A binder for this site on a DUF1492 domain-containing protein from Peptoniphilus had to cover exposed leucines and isoleucines on a helical surface while accommodating the acidic and basic side chains among them. Burying nonpolar surface is generally favorable, but burying a charge without a partner is costly.

Target sequence: MTKKEFREIIYLDHLINSKLRLLDNLKSSRLQVKGMQLKSDVVQVSKQGNKQEDLIIRILDLEKEITKDIDKLIREKKKAKTIIDKLDGPYKVIMSMRYLECMKWEEIAYRLDYSIQAVYKIHGQALKRVE

Starting nanobody (VHH): EVQLVESGGGLVQAGGSLRLSCAASGFTFDFAIFYWYRQAPGKEREWVAAILPSGSTEYADSVKGRFTISRDNSKNTVYLQMNSLKPEDTAVYYCNVIGYGLRRGLKSYWGQGTQVTVSS

This is the structural model for those sequences.
């Protein structure tokens, strides 16, 4: 795997989390719209119904996107694990924390009691060891 | 509290079948991946099968065509149907769930395992 392919795992993880936040917002908006309909005894059902239907469609579409992205992430992590398992020592540990757990650099440094510059150096050496 | 309870293990003759179950309780995930792993005596734990949020399944080469993973979302349970069992399949089998929640974060839980013994 190339450096770019390892980076795609991190991008995909961030994308999934971003979509999960959007999904949470849409579901919260749907509850607010539903609560307004119950509270107001709404006579204009077609207008409120269209807004609620639009939110439902967006939620379903986003859930399908998230499902697809998670499936892809798991497959990419499986490929990465096969390569990382051939490493040893600190190379294996840092690569696992970074790409299998999608851990931030600062947290990796904190957990290992390394400087962030040491983490970057070991990561760079690990990338040279994988082809 | 989150609990994974495996069942269905036991002693079976080579060529036989077993169905493992993993019942999950104490949590809900919006997007869950279920795994089966196994660990034979003196060996490292190895991956066996996965069922992804899409319903797609994946298998280790050593079990393809013999094992089938499935899930029942209404019971929050995952199954492993094991056919044409071989002595090499003897191991403790573990259920693992990984879930993405709307409050962000990946959470992983393991069961205690169930013994499968295949005699020749």
């Amino acid at each position: 795997m190339t450096k770019k392919e390892f980076r795609e795992i991190i991008y995909l993880d961030h994308l999934i989390n971003s979509k999960l936040r959007l999904l949470d917002n849409l579901k919260s908006s749907r509850l607010q719209v539903k609560g307004m309909q119950l509270k107001s005894d709404v006579v204009q059902v077609s207008k409120q119904g269209n807004k609620q239907e639009d939110l439902i469609i967006r939620i379903l579409d986003l859930e399908k996107e998230i499902t697809k992205d998670i499936d892809k992430l798991i497959r990419e992590k499986k490929k990465a694990k096969t390569i990382i398992d051939k490493l040893d020592g600190p190379y294996k540990v840092i690569m696992s924390m970074r790409y299998l757990e999608c851990m931030k650099w600062e947290e990796i440094a904190y957990r290992l009691d390394y400087s962030i510059q040491a983490v970057y150096k070991i990561h760079g050496q690990a990338l040279k060891r994988v082809e | 509290e989150v609990q994974l309870v495996e069942s269905g293990g036991g002693l079976v003759q080579a060529g036989g079948s077993l169905r493992l179950s993993c019942a999950a309780s104490g949590f809900t995930f919006d997007f869950a991946i279920f795994y089966w792993y196994r660990q034979a005596p003196g060996k490292e734990r190895e991956w066996v099968a996965a069922i992804l949020p899409s319903g797609s399944t994946e298998y280790a080469d050593s079990v393809k065509g013999r094992f089938t993973i499935s899930r029942d979302n209404s019971k929050n349970t995952v199954y492993l149907q094991m056919n044409s069992l071989k002595p090499e399949d003897t191991a403790v089998y573990y259920c693992n769930v990984i879930g993405y929640g709307l409050r962000r974060g990946l959470k992983s839980y393991w069961g205690q395992g169930t013994q499968v013994t295949v005699s020749s």

Structures and binding effects alike were predicted by computation, and nothing was measured. Numbering is sequential along each chain and follows no antibody scheme. Every edit was to the binder, and each variant was built on the running best and compared with it.

Ser56Asp changed a CDR2 serine that grazed the target's Asp71 and Arg75. With this edit, the binder was expected to bind less tightly. The variant could not be placed reliably, though repulsion from Asp71 was a plausible cause.

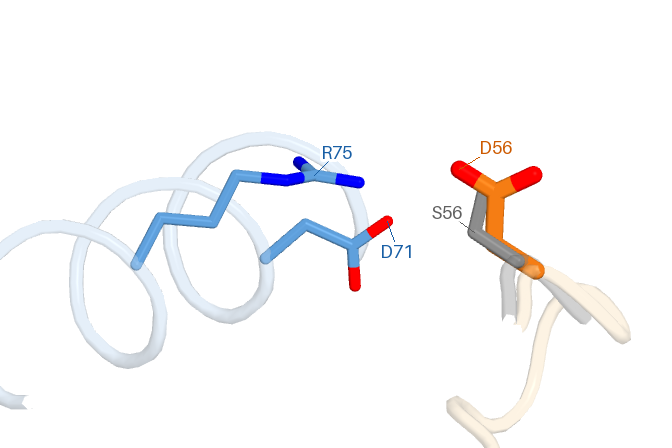
Ser56Asp laid onto the earlier pose near Asp71 and Arg75, with the old side chain gray, the new one orange and target residues blue. Here and below, any dashes link polar atoms that lie close in one sampled model; the text follows the consensus of the predictions, so the two can differ.

Phe31Leu replaced a CDR1 ring that lay against the target's Leu20, Leu23, Glu63, Ile66 and Ile70. Introducing it brought a steep decline in predicted binding. No dependable pose emerged; leucine, although nonpolar, probably could not span the patch as a flat ring did.

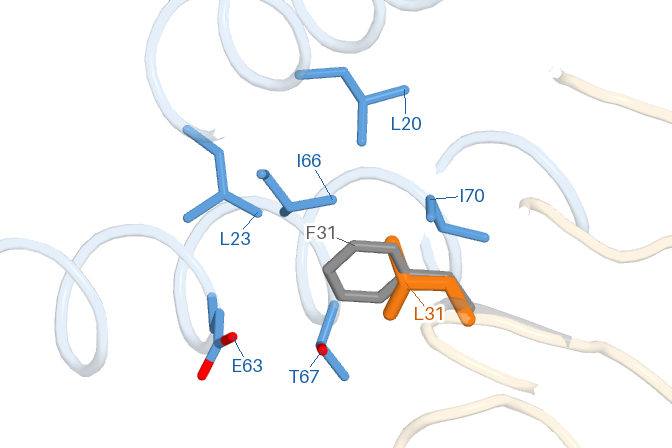
Phe31Leu laid onto the earlier pose, with target Leu20, Leu23, Glu63, Ile66, Thr67 and Ile70.

Asp30Arg reversed the charge of a CDR1 residue with no steady target contact. In this case, predicted affinity increased. Arg30 rested against the target's Glu63 and formed a salt bridge with it, suggesting that a long, positive side chain suited this acidic neighbor. The variant became the running best.

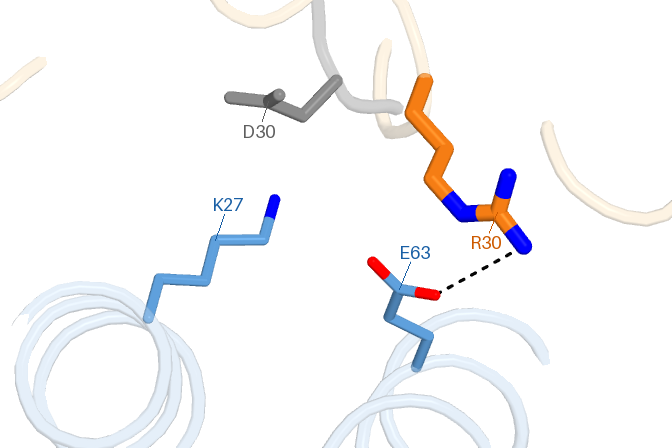
Asp30Arg with target Lys27 and Glu63.

Phe31Tyr added a hydroxyl to the ring covering the target's patch around Leu20 and Ile70. With it, the binder was expected to bind far less tightly. Its position on the target became uncertain, perhaps because this design could not accommodate a polar tip there.

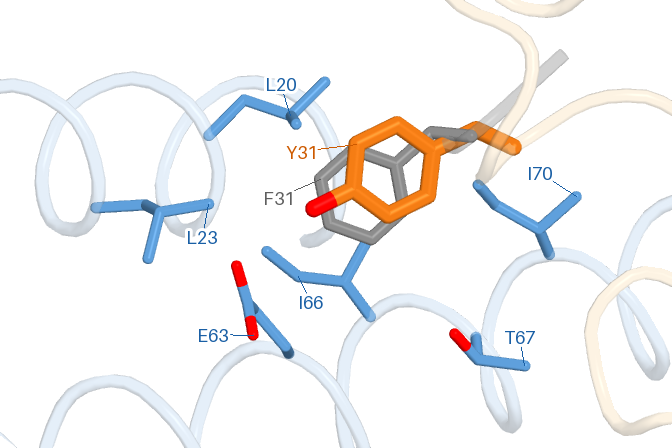
Phe31Tyr with target Leu20, Leu23, Glu63, Ile66, Thr67 and Ile70.

Ile33Ala shortened a CDR1 side chain that pressed on the target's Ile70 and Ile74. The edit gave an improvement in predicted binding. Ala33 only brushed Ile74, but the binder's Leu106 now reached the target's Leu73, so removing bulk may have let CDR3 settle closer. This became the running best, carrying Asp30Arg/Ile33Ala.

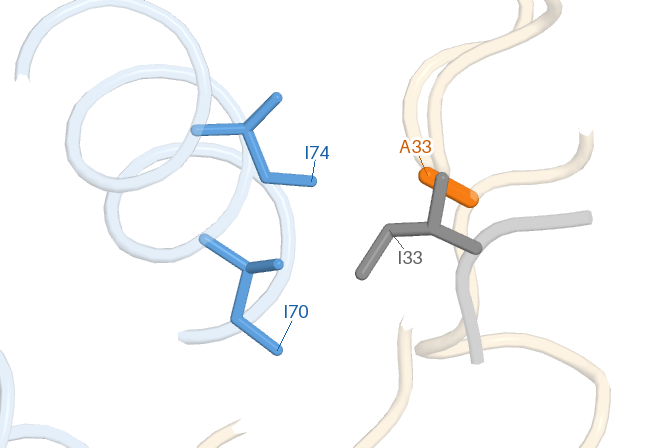
Ile33Ala with target Ile70 and Ile74.

Leu106Tyr enlarged the CDR3 residue lying against the target's Leu73 and Lys77. Predicted affinity stayed about the same. Tyr106 kept only Lys77 while the binder's Tyr100 picked up Leu73, apparently an even trade. The edit was not kept.

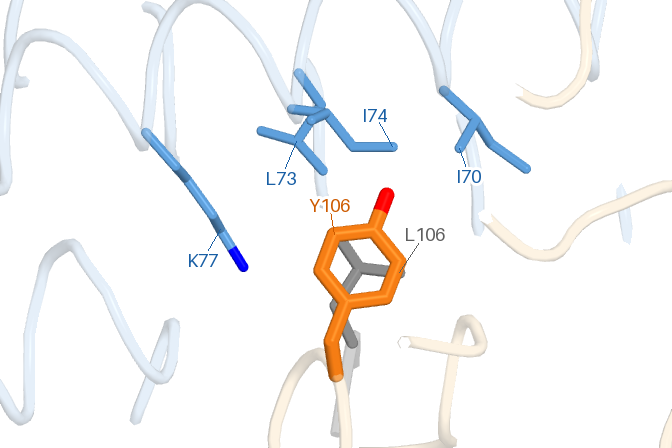
Leu106Tyr with target Ile70, Leu73, Ile74 and Lys77.

Phe31Tyr/Ser54Ala altered the ring on the nonpolar patch and a CDR2 serine that hydrogen-bonded to the target's Asp71 through both side chain and backbone. With the pair, weaker binding was expected. Tyr31 traded the target's Leu23 and Glu63 for Thr67, and Ala54 kept the backbone bond while meeting Thr67 and Lys68. The binder's Arg30 and Pro53 gained contacts, but Leu106 left Leu73. Poorer coverage of the target's leucines may have mattered, though neither edit could be singled out.

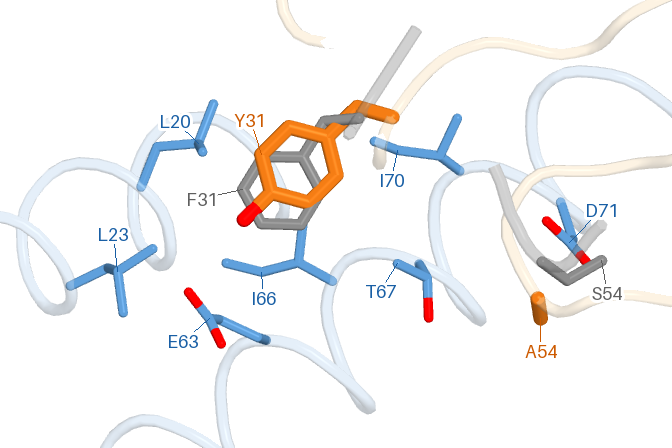
Phe31Tyr/Ser54Ala with target residues including Leu20, Leu23, Thr67, Ile70 and Asp71.

Arg30Glu/Phe31Tyr changed the arginine paired with the target's Glu63 and the ring on the adjoining patch. Together they produced a large decline in predicted binding. Glu30 merely skimmed the target's Thr67, while Tyr31 covered the patch and hydrogen-bonded to Glu63. The binder's Glu58 also lost its salt bridge to Lys78. Swapping a positive partner of Glu63 for an acid probably contributed, but that edit was not isolated.

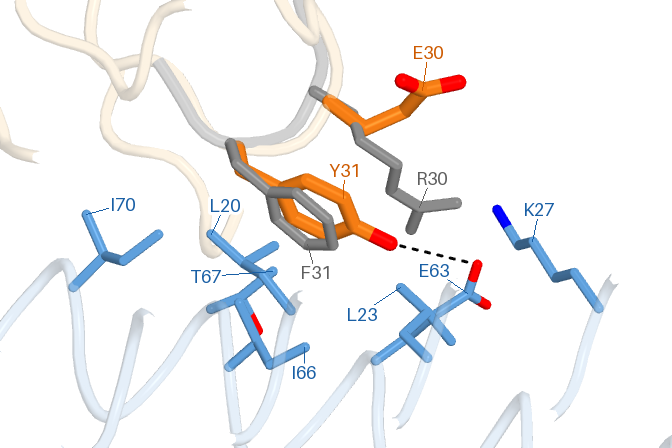
Arg30Glu/Phe31Tyr with target residues including Leu20, Lys27, Glu63 and Thr67.

Pro53Asp/Glu58Asp replaced two CDR2 residues, the proline against the target's Ile70 and the glutamate bridging to Lys78. Here predicted affinity fell sharply. The binder shifted, leaving Asp53 paired with the target's Lys27 but close to the like charge of Glu63, and Asp58 without a steady partner. The binder's Ile98 reached Ile74, but Arg30 lost its salt bridge and Leu52 left Asp71 and Ile74. The new contacts apparently did not repay those losses.

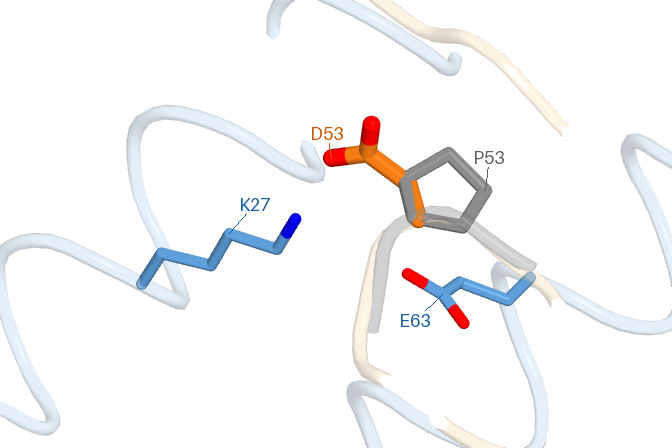
Pro53Asp near target Lys27 and Glu63, with the old binder laid onto the new pose.

Leu52Ala trimmed a CDR2 side chain resting on the target's Asp71 and Ile74. With this edit, much weaker binding was expected. Ala52 hardly reached Asp71, and the binder also lost Ser54's backbone bond to Asp71 and Glu58's bridge to Lys78. The leucine's nonpolar bulk probably helped seat the whole loop.

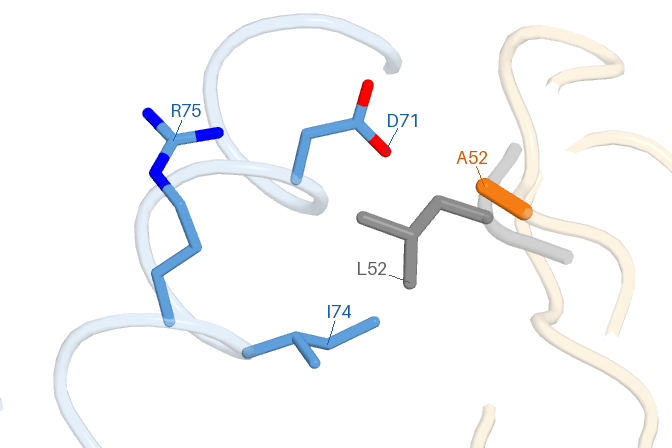
Leu52Ala with target Asp71, Ile74 and Arg75.

Tyr35His exchanged a CDR1 ring that lightly touched the target's Ile74. Introducing it gave essentially no shift in predicted binding. His35 had no steady contact, while the binder's Leu52 gained Arg75. There was probably little to lose, and Tyr35 stayed.

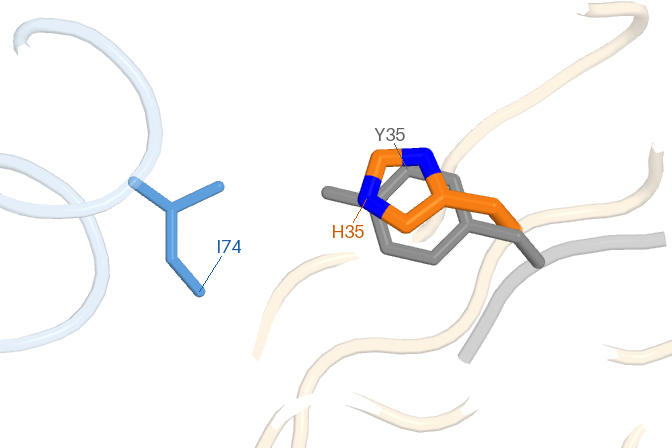
Tyr35His with target Ile74.

Phe31Gln put a flexible amide in place of the ring spanning the target's Leu20, Leu23, Glu63, Ile66 and Ile70. Affinity was predicted to decrease greatly. Gln31 retained only Ile66 and Ile70, again suggesting that the patch needed a broad aromatic face.

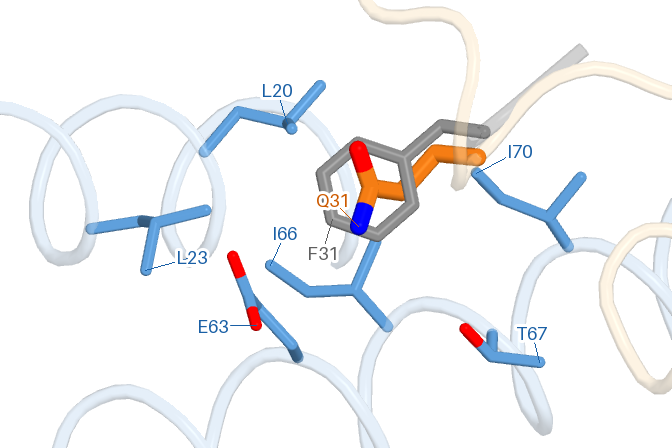
Phe31Gln with target Leu20, Leu23, Glu63, Ile66, Thr67 and Ile70.

Leu52Asp made the side chain lying on the target's Asp71 and Ile74 acidic. With it, the binder was expected to bind far less tightly. No trustworthy arrangement was found. As with alanine, nonpolar bulk was lost, and repulsion from Asp71 probably added to the cost.

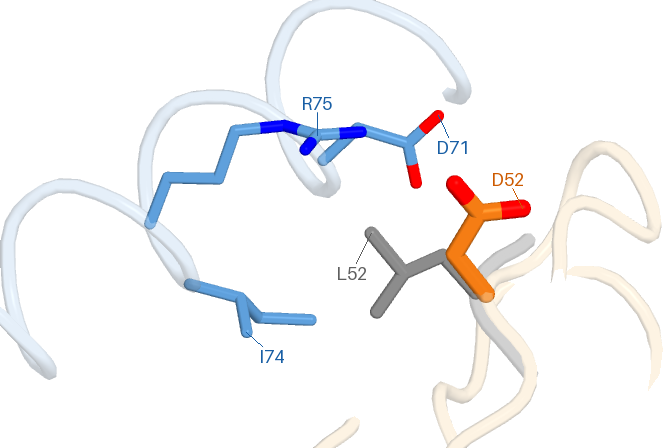
Leu52Asp with target Asp71, Ile74 and Arg75.

Pro53Ala/Ser54Ala replaced the proline against the target's Ile70 and the serine hydrogen-bonded to Asp71. The pair brought an improvement in predicted binding. Both alanines lay against the target's Thr67 and made backbone hydrogen bonds to Asp71; unlike proline, alanine has a backbone NH to donate. The binder's Phe31 gained Thr67 and Ile98 gained Ile74, while Leu52 left Ile74 and Glu58 lost its bridge to Lys78. A closer fit of the loop probably explained the gain, which could not be divided between the edits. Both joined Asp30Arg/Ile33Ala in the running best.

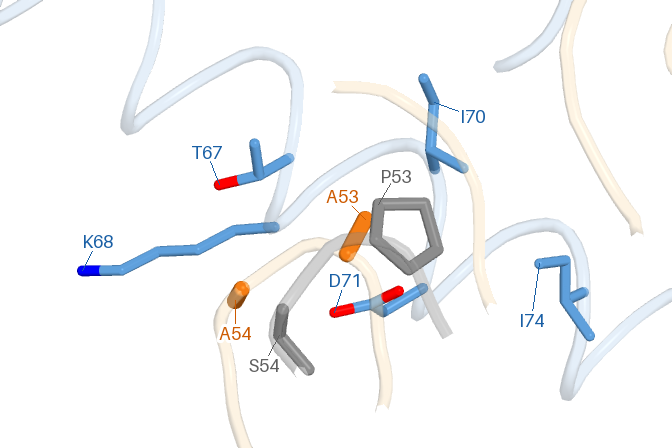
Pro53Ala/Ser54Ala with target Thr67, Lys68, Ile70, Asp71 and Ile74.

Phe31Tyr was then made on this running best, where the ring touched the target's Thr67 as well as its earlier partners. This time predicted affinity stayed roughly level. Tyr31 gave up Leu23 and hydrogen-bonded to Glu63, while the binder's Arg30 swung from Glu63 to the target's Asp24, near the like charge of Lys27. The hydroxyl's cost seemed to depend on the surrounding design, since the same bond had appeared in the much poorer Arg30Glu/Phe31Tyr. Phe31 was retained.

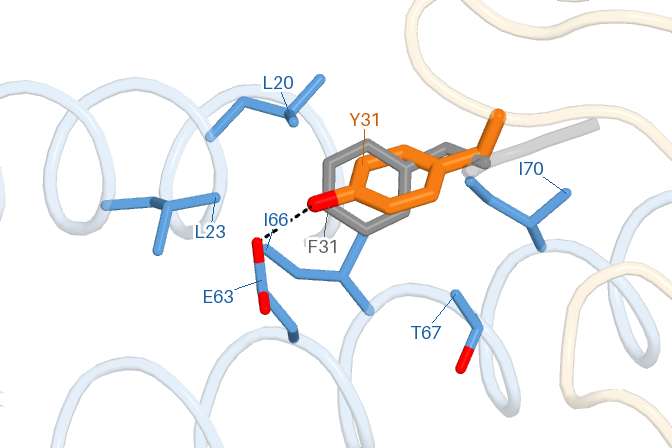
Phe31Tyr with target Leu20, Leu23, Glu63, Ile66, Thr67 and Ile70.

Arg103Gly removed a CDR3 side chain that had no steady target contact. With it, the binder was expected to bind about as tightly. Gly103 made no lasting contact either, so the position probably lay outside the interface. The edit was not adopted.

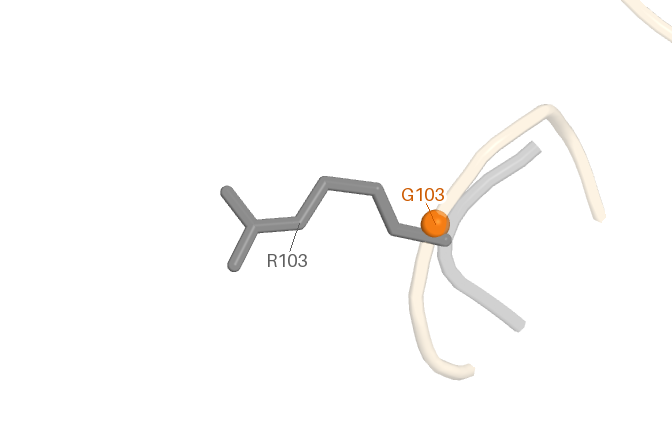
Arg103Gly, with no target residue close enough to be drawn.

Ala53Thr/Ile98Thr changed the alanine touching the target's Thr67 and Asp71 and a CDR3 isoleucine on Ile74. These edits left predicted binding essentially unchanged. Thr53 kept its predecessor's contacts, touched Ile70, and added hydrogen bonds to Asp71 and the Thr67 backbone. Thr98 still met Ile74, but the binder's Ala54 left Thr67. The new bonds may only have offset the cost of burying hydroxyls, and neither edit was kept.

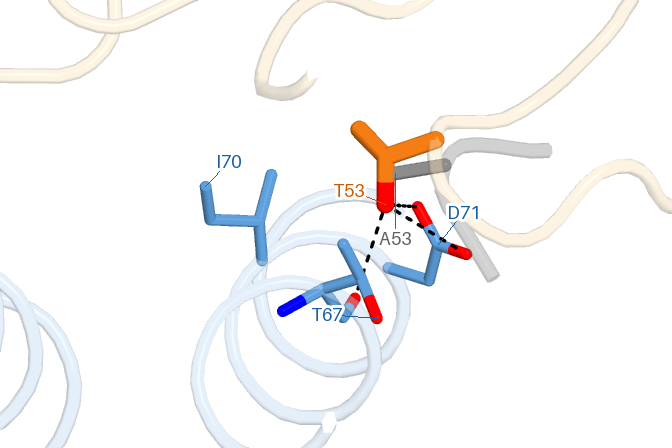
Ala53Thr with target Thr67, Ile70 and Asp71.

Phe31Lys/Ala53Met put long, flexible side chains in place of the ring on the nonpolar patch and the alanine beside the target's Thr67 and Asp71. Predicted affinity dropped steeply. The variant could not be positioned with confidence. Losing the ring fitted the earlier results at position 31, but crowding by methionine could also have contributed.

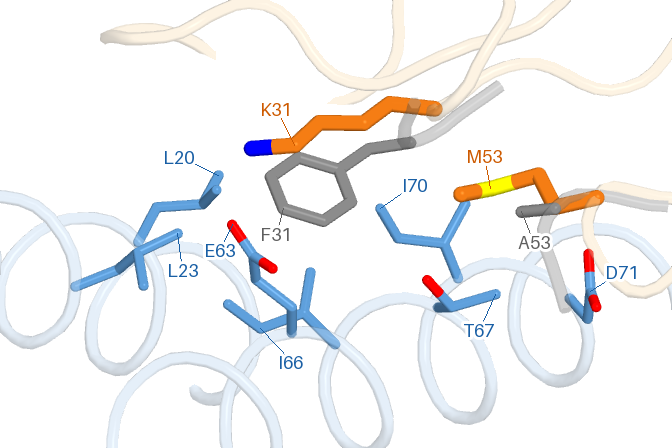
Phe31Lys/Ala53Met with target residues including Leu20, Leu23, Thr67, Ile70 and Asp71.

The best design overall was Asp30Arg/Ile33Ala/Pro53Ala/Ser54Ala. It was predicted to bind far better than the starting nanobody, with moderate confidence in the modelled interface.

Final sequence: EVQLVESGGGLVQAGGSLRLSCAASGFTFRFAAFYWYRQAPGKEREWVAAILAAGSTEYADSVKGRFTISRDNSKNTVYLQMNSLKPEDTAVYYCNVIGYGLRRGLKSYWGQGTQVTVSS

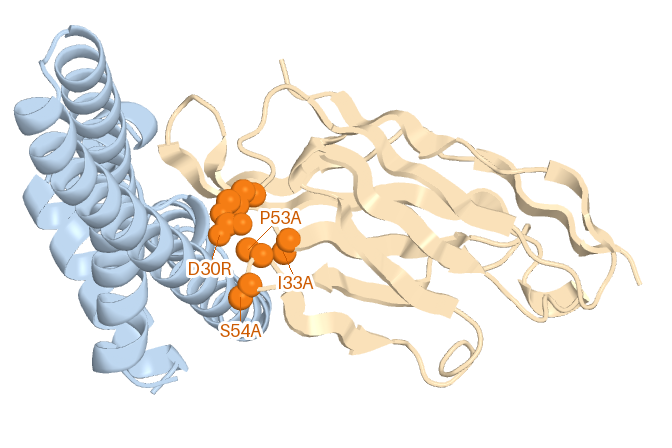
The final complex, with the target pale blue, the binder pale orange and side chains that differ from the start as orange spheres.

The predictions favored an aromatic ring at binder position 31 over the target's Leu20, Leu23, Ile66 and Ile70. Phenylalanine was the dependable choice, with tyrosine matching it only in the final background. They also favored arginine at 30 beside Glu63, a small side chain at 33, leucine at 52, and small residues at 53 and 54 with backbones able to bond to Asp71. In CDR3, Ile98 and Leu106 covered the target's surface around Ile74, though both tolerated a substitution. Tyr100, never edited, lay against Ile16, Leu20, Ile70 and Leu73 and hydrogen-bonded to Asp13.

The predictions disfavored nonaromatic residues at 31, loss of nonpolar bulk at 52, and new acids near the target's Glu63 or Asp71. Extra hydrogen bonds did not by themselves improve predicted binding, which seemed to depend more on how closely the loops fitted the helical surface.